The target is a DUF2285 domain-containing protein, possibly a single domain of it. Its binding site spans strands and loops, with small and hydrophobic residues beside a basic stretch.

Target sequence: MTRAEADALKWLFDHGGDGVFAGRDHQVLLARGETAPFMRSTWNALARLGRVEFYGKRRLRILQPERT

Starting 83-residue minibinder: SLEELERVLESIKEMQRDFEEGKKEEIRRIAKGLIDEAADMNLIIHLYAEVIYDANPDDDKETLRRTLDALRDYVEAEIRKAQ

Here is the predicted structure of the unmutated complex.
Amino acid sequence: MTRAEADALKWLFDHGGDGVFAGRDHQVLLARGETAPFMRSTWNALARLGRVEFYGKRRLRILQPERT
Amino acid sequence: SLEELERVLESIKEMQRDFEEGKKEEIRRIAKGLIDEAADMNLIIHLYAEVIYDANPDDDKETLRRTLDALRDYVEAEIRKAQ
């Protein structure tokens, strides 16, 4: 996991663990009244790692490890 | 301004009532008005209103519910800051 991916995961955790993509082409993640300063590709990488999940057309949420 | 934020809050409350009553066209109409009004006033309100307008309540009720709640929380916090 890269530094950027770790920072994004922490950011989303600090903003409630759930967000919605807004703006043109759903590029901007919005959570708790703030836009996330991370690229869409960072969220895609976190999803490939099983740390976040895209759901409901344009939503993103943190996945808790099954053992924690 | 505080007056603008209070009008936005009343529109959000109306959309929340419309959501509980299944009045999806009313939600879209109100959200469209907010998109236009918020474009020069507040980017966060504008972005949330866009999500609400684009949400299909038949396909993605959870997005609509969560976004309405998040927008209300944001606007209520902004009102508290302005007082």
């Amino acid at each position: 996991m890269t530094r950027a991916e770790a920072d994004a995961l922490k950011w989303l955790f600090d903003h409630g663990g759930d967000g919605v993509f807004a703006g043109r082409d759903h590029q901007v993640l919005l959570a708790r009244g703030e836009t996330a300063p991370f690229m869409r590709s960072t969220w895609n990488a976190l999803a490939r790692l099983g740390r976040v999940e895209f759901y409901g057309k344009r939503r993103l949420r943190i996945l808790q490890p099954e053992r924690t | 301004s505080l007056e603008e934020l209070e009008r936005v809050l009343e529109s959000i409350k109306e959309m929340q009532r419309d959501f509980e009553e299944g009045k999806k066209e009313e939600i879209r109409r109100i959200a469209k008005g907010l998109i236009d009004e918020a474009a020069d006033m507040n980017l966060i309100i504008h972005l949330y209103a866009e999500v609400i307008y684009d949400a299909n309540p038949d396909d993605d009720k959870e997005t609509l519910r969560r976004t309405l709640d998040a927008l209300r929380d944001y606007v209520e916090a902004e009102i508290r800051k302005a007082q």

Nothing here was tested in the laboratory: structures and binding effects are all computed. The binder's I44, L47, Y48, V51 and Y74 cover the target's V20, A22, L30 and G33, while its helix 3, helix 4 and connecting loop meet the target's K57, R58 and R59. Each round edits the parent sequence, the best binder so far, which stays unchanged unless edits are retained.

## Round 1: positions 47, 48 and 63

With L to A at position 47, Y to M at 48 and T to E at 63, predicted binding is much weaker. The binder shifts to the target's M1 and R3, probably because it loses leucine's packing on target A22 and tyrosine's hydrogen bond to the target G33 backbone.

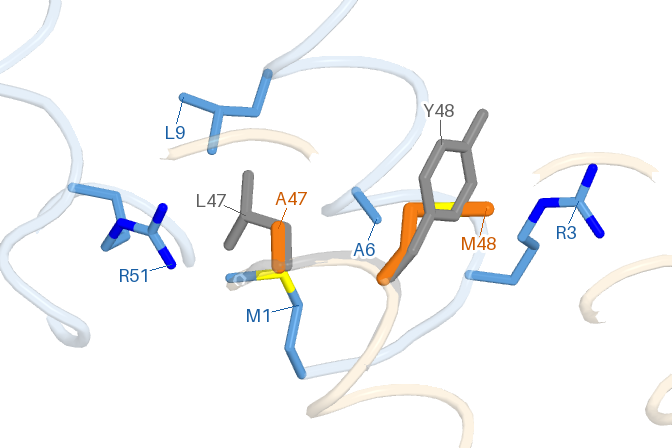
L to A at 47 and Y to M at 48 near target M1 and R3, with the old binder laid onto the new pose (old side chains gray, new orange, target blue). In every panel, a dashed line is a polar contact in that particular model; the text goes by what most predictions agree on, which may be fewer bonds.

## Round 2: positions 43, 63 and 66

The modelled interface improves with L to T at position 43, T to D at 63 and R to M at 66. In helix 4, D63 gains a salt bridge to target R59, and M66 packs against that arginine without R66's like charge. Both plausibly help, while T43 has no steady contact. All three edits are retained.

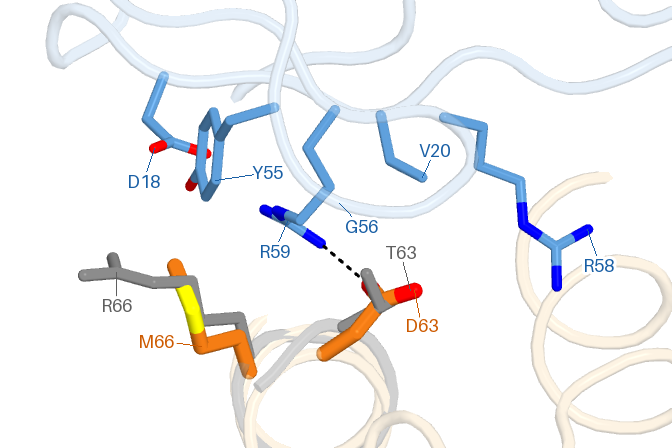
R to M at 66 and T to D at 63 near target R58 and R59.

## Round 3: positions 3, 60 and 70

E to R at position 3, D to E at 60 and A to E at 70 come out ahead in the prediction and are retained. The longer loop residue E60 packs on target K57 and pairs with R58. E70 bridges to target R59, though it lies near the target's acidic D18 and D63 loses its bridge. The new pairings may outweigh these costs; position 3 makes no steady contact.

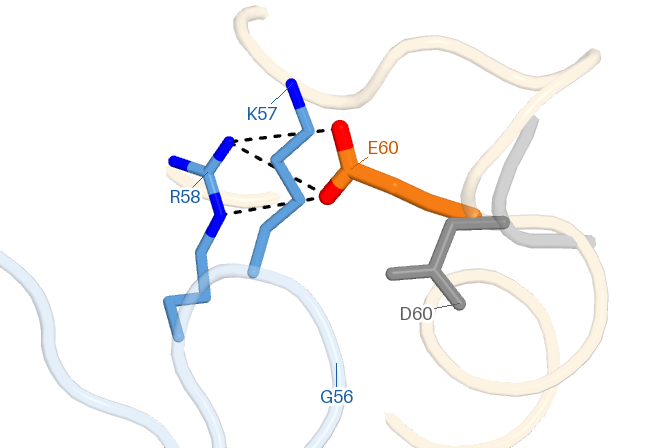
D to E at 60 near target K57 and R58.

## Round 4: positions 47, 60 and 66

After L to V at position 47, E to A at 60 and M to N at 66, the binder is far less likely to bind, by the model. It cannot be placed confidently. Shorter side chains may forfeit the parent's contacts with target A22, L30 and the basic stretch.

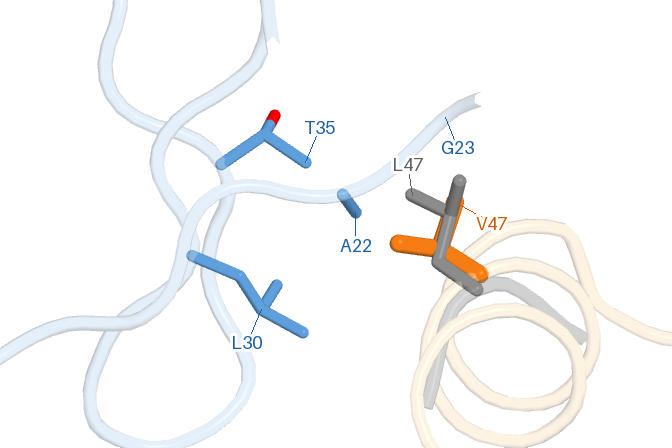
L to V at 47 near target A22 and L30.

## Round 5: positions 44, 47 and 74

I to M at position 44, L to H at 47 and Y to R at 74 greatly reduce predicted binding. M44 loses target L30, and the polar H47 leaves target A22 for T35 while still touching L30. R74 trades packing on target G33 for a probably repulsive approach to R32.

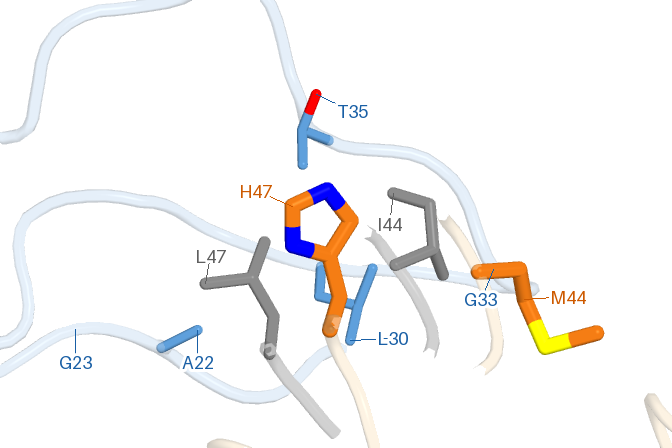
L to H at 47 and I to M at 44 near target A22, L30 and G33.

## Round 6: positions 48, 60 and 70

Predicted binding is far weaker with Y to H at position 48, E to D at 60 and E to Q at 70. No reliable pose emerges. Histidine may fall short of tyrosine's hydrogen bond to target G33, and neutral glutamine cannot form a salt bridge with target R59.

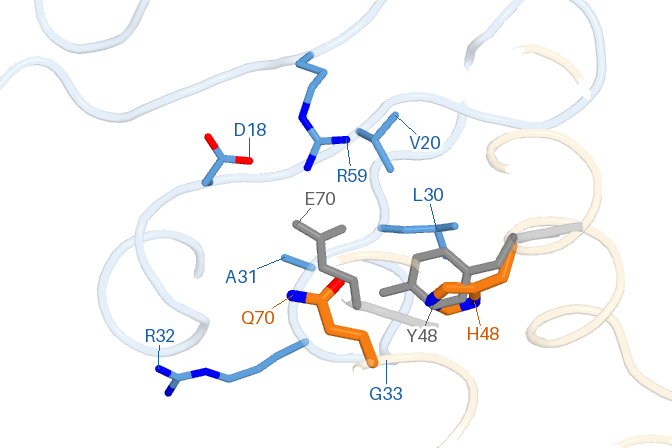
Y to H at 48 and E to Q at 70 near target G33 and R59.

## Round 7: positions 47, 60 and 74

L to V at position 47, E to D at 60 and Y to I at 74 fall far behind in the prediction. The binder's placement is again uncertain. Valine and isoleucine are hydrophobic, so the parent's packing on target A22, L30 and G33 may also depend on shape.

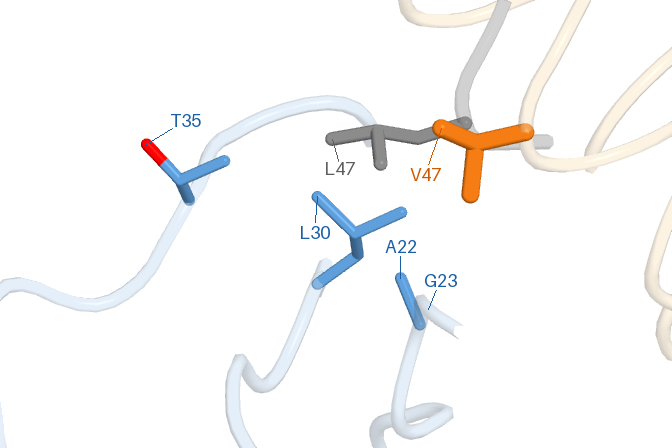
L to V at 47 near target A22 and L30.

## Round 8: positions 54, 60 and 66

The modelled interface deteriorates sharply with D to L at position 54, E to D at 60 and M to R at 66. L54 only grazes the target, D60 lacks the bridge to target R58, and R66 restores a positive charge beside target R59. A poorer charge match is the likely cause.

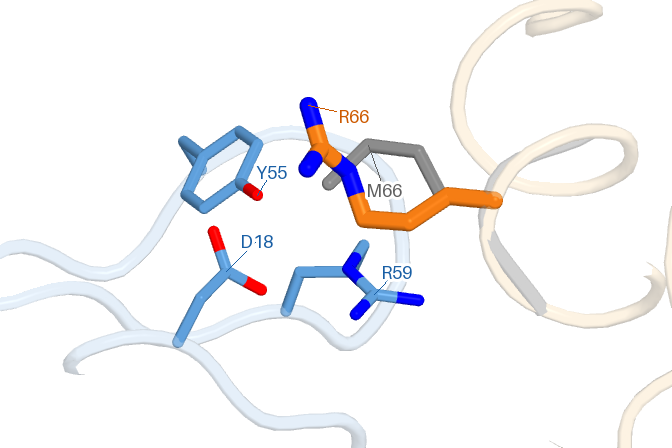
M to R at 66 near target R59.

## Round 9: positions 50, 60 and 66

E to A at position 50, E to D at 60 and M to P at 66 leave predicted binding about unchanged. Position 50 gives up only a marginal contact with target G23, D60 pairs with target K57 and R58, and P66 still packs on R59. The edits are not retained, but they suggest that D60 alone does not explain the earlier losses.

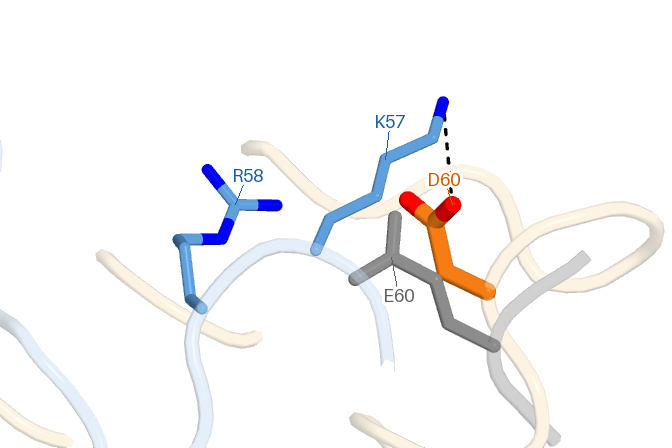
E to D at 60 near target K57 and R58.

## Round 10: positions 54, 67 and 74

With D to N at position 54, T to E at 67 and Y to V at 74, predicted binding is greatly reduced. E67 replaces a hydrogen bond to target R59 with a salt bridge, but V74 scarcely reaches target G33 and the binder's I44 loses target L30. The added charge pair apparently cannot offset the lost packing.

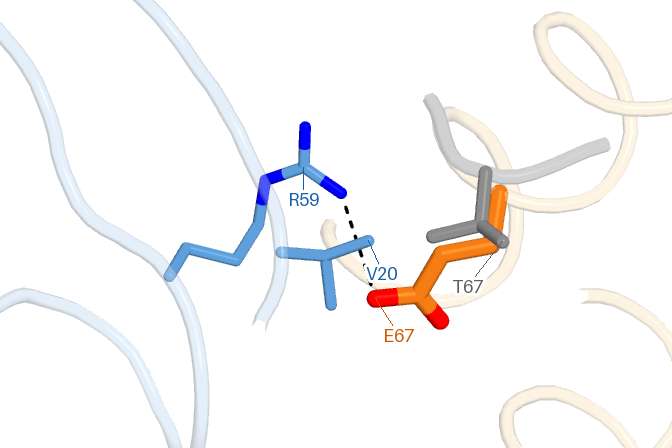
T to E at 67 near target V20 and R59.

## Round 11: positions 4, 57 and 67

Predicted binding is stronger with E to R at position 4, P to K at 57 and T to S at 67, and all are retained. S67 keeps the hydrogen bond to target R59; the other two make no steady contact. The binder's D58 now packs on target K57 and takes over from E60 in bridging to R58, while D63 regains its bridge to target R59. The benefit may be indirect, perhaps from replacing proline near the end of helix 3.

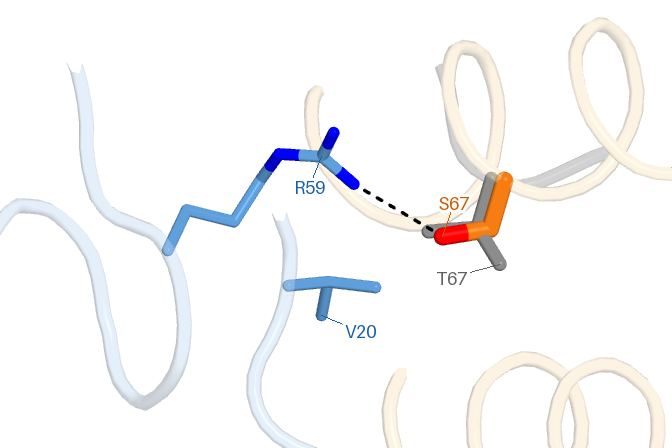
T to S at 67 near target V20 and R59.

## Round 12: positions 47, 50 and 74

L to V at position 47, E to F at 50 and Y to R at 74 make the binder much less likely to bind, by the model. Without a dependable pose, the cause is unclear, but the parent's packing on target A22 and G33 is again at risk.

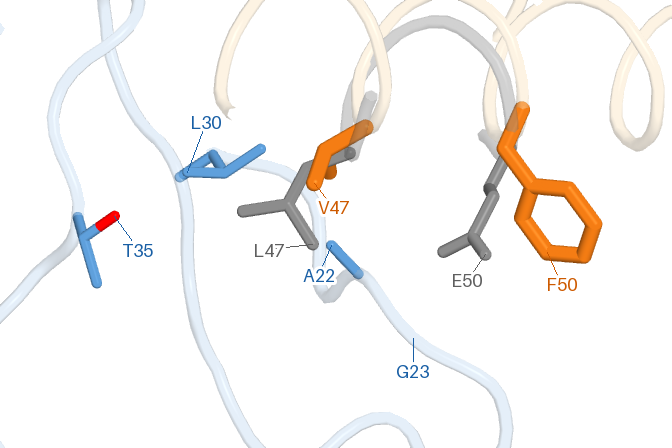
L to V at 47 and E to F at 50 near target A22 and G23.

## Round 13: positions 47, 48 and 60

The prediction puts L to Y at position 47, Y to F at 48 and E to K at 60 far behind. No pose is convincing. Y47 may crowd target A22, F48 has no hydroxyl to offer target G33, and K60 could repel target K57.

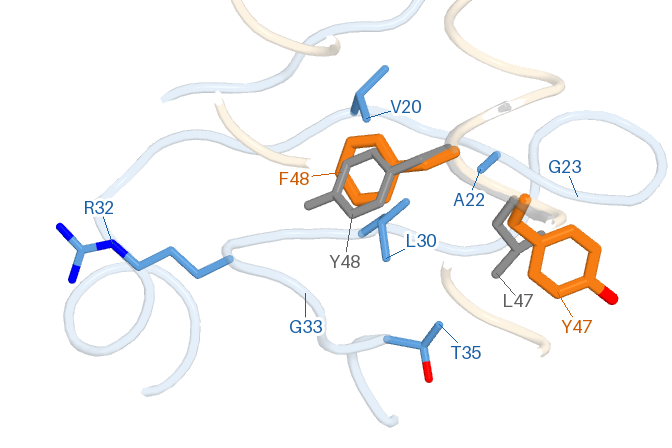
L to Y at 47 and Y to F at 48 near target A22 and G33, with the variant laid onto the earlier pose.

## Round 14: positions 8, 67 and 70

V to A at position 8, S to A at 67 and E to A at 70 weaken predicted binding. Target R59 loses both a hydrogen bond and a salt bridge, which seems to outweigh removing an acid near target D18. Position 8 has no steady contact.

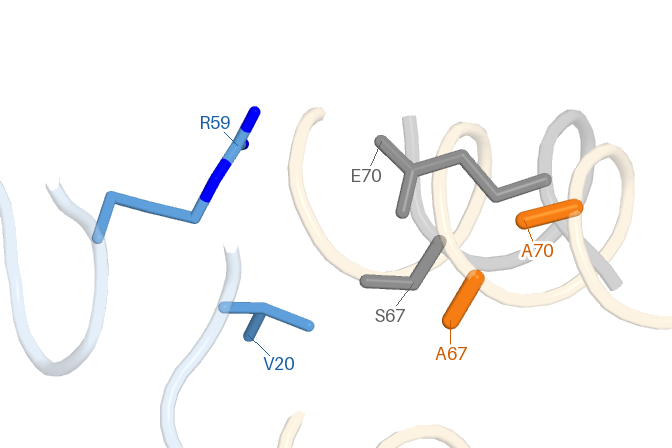
E to A at 70 and S to A at 67 near target V20 and R59.

## Round 15: positions 33, 66 and 67

With G to S at position 33, M to A at 66 and S to T at 67, the modelled interface deteriorates severely. A66 and T67 only brush target R59, and D63 switches its bridge to target R58. Since threonine served in earlier parents, lost packing at 66 is the likelier cause, though the edit in helix 2 could act indirectly.

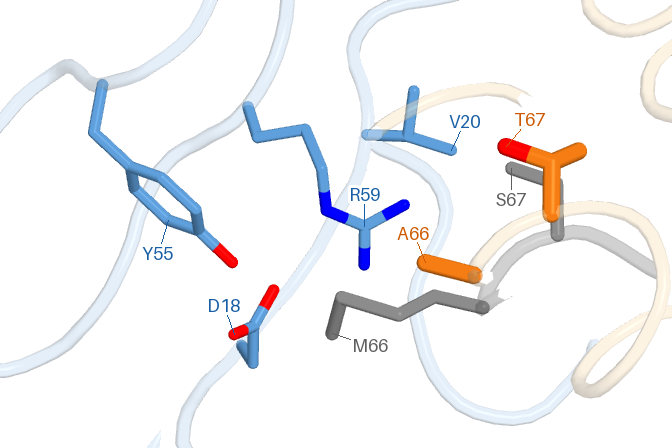
M to A at 66 and S to T at 67 near target V20 and R59.

## Round 16: positions 48, 55 and 63

Y to W at position 48, A to L at 55 and D to E at 63 give much weaker predicted binding. W48 covers target L30 and G33 but loses the hydrogen bond, and E63 exchanges its bridge to target R59 for backbone hydrogen bonds. L55 packs on target R58, yet the binder's V51 leaves target V20 and D58 loses its contacts. The larger side chains may disturb the fit.

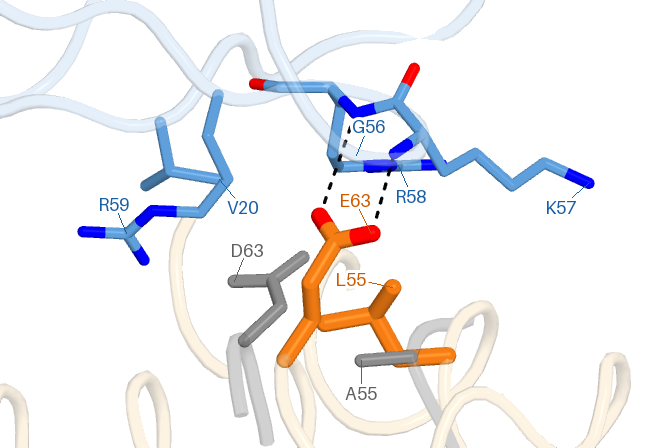
D to E at 63 and A to L at 55 near target K57, R58 and R59.

## Round 17: positions 55, 67 and 74

Predicted binding is reduced by A to L at position 55, S to G at 67 and Y to H at 74. H74 still packs on target G33, but G67 loses the hydrogen bond to target R59. The binder's V51 and D58 lose the same contacts as in round 16, suggesting that L55 is too bulky.

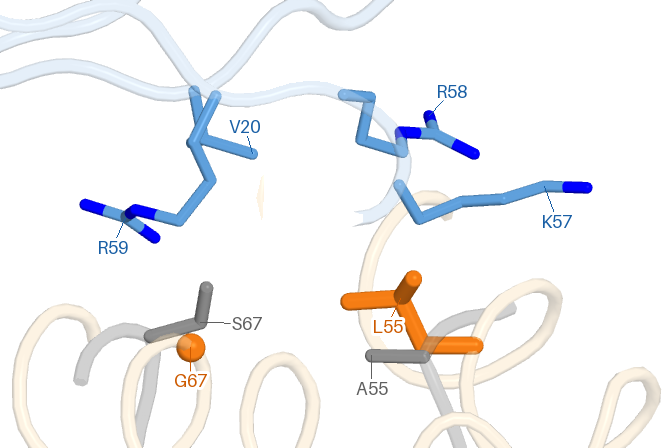
A to L at 55 and S to G at 67 near target R58 and R59.

## Round 18: positions 44, 58 and 74

I to N at position 44, D to Q at 58 and Y to T at 74 come out behind in the prediction. N44 gains a hydrogen bond to the target G33 backbone, and T74 still packs on that glycine. However, Q58 loses the bridge to target R58 and S67 its bond to target R59, which may explain the decline.

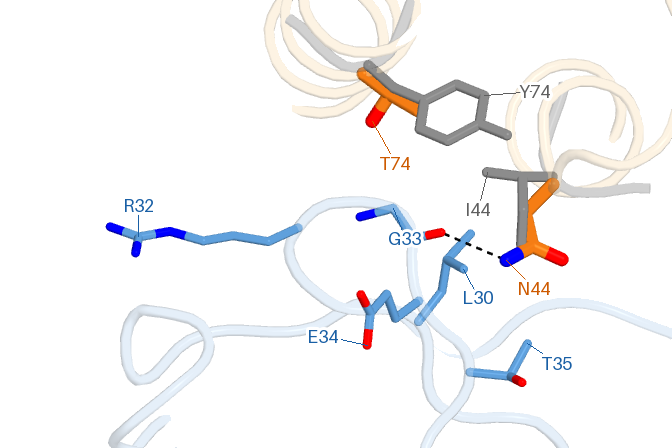
I to N at 44 and Y to T at 74 near target L30 and G33.

## What the predictions favor

The best design combines the edits of rounds 2, 3 and 11. Its modelled interface is confident, and its predicted binding is far stronger than at the start.

Final sequence: SLRRLERVLESIKEMQRDFEEGKKEEIRRIAKGLIDEAADMNTIIHLYAEVIYDANKDDEKEDLRMSLDELRDYVEAEIRKAQ

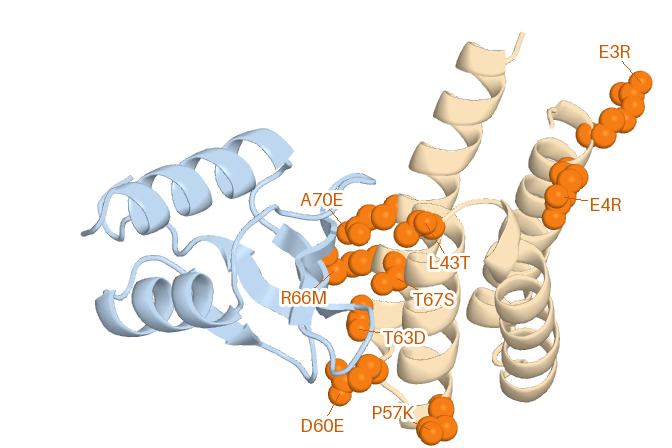
The final complex, with the target pale blue, the binder pale orange and side chains that differ from the start as orange spheres.

Because edits came in groups, preferences at single positions are inferences. The predictions favor hydrophobic I44, L47 and V51 and aromatic Y48 and Y74 over the target's V20, A22, L30 and G33, with Y48 hydrogen bonding to the G33 backbone. Every variant altering position 47 or 48 falls far behind.

At the target's K57, R58 and R59, they favor acids at binder positions 58, 60, 63 and 70, a small hydroxyl side chain at 67 and nonpolar packing at 66, from methionine or perhaps proline. They disfavor positive charges at 60, 66 and 74, bulk at 55, and new polar contacts gained at the expense of the hydrophobic packing.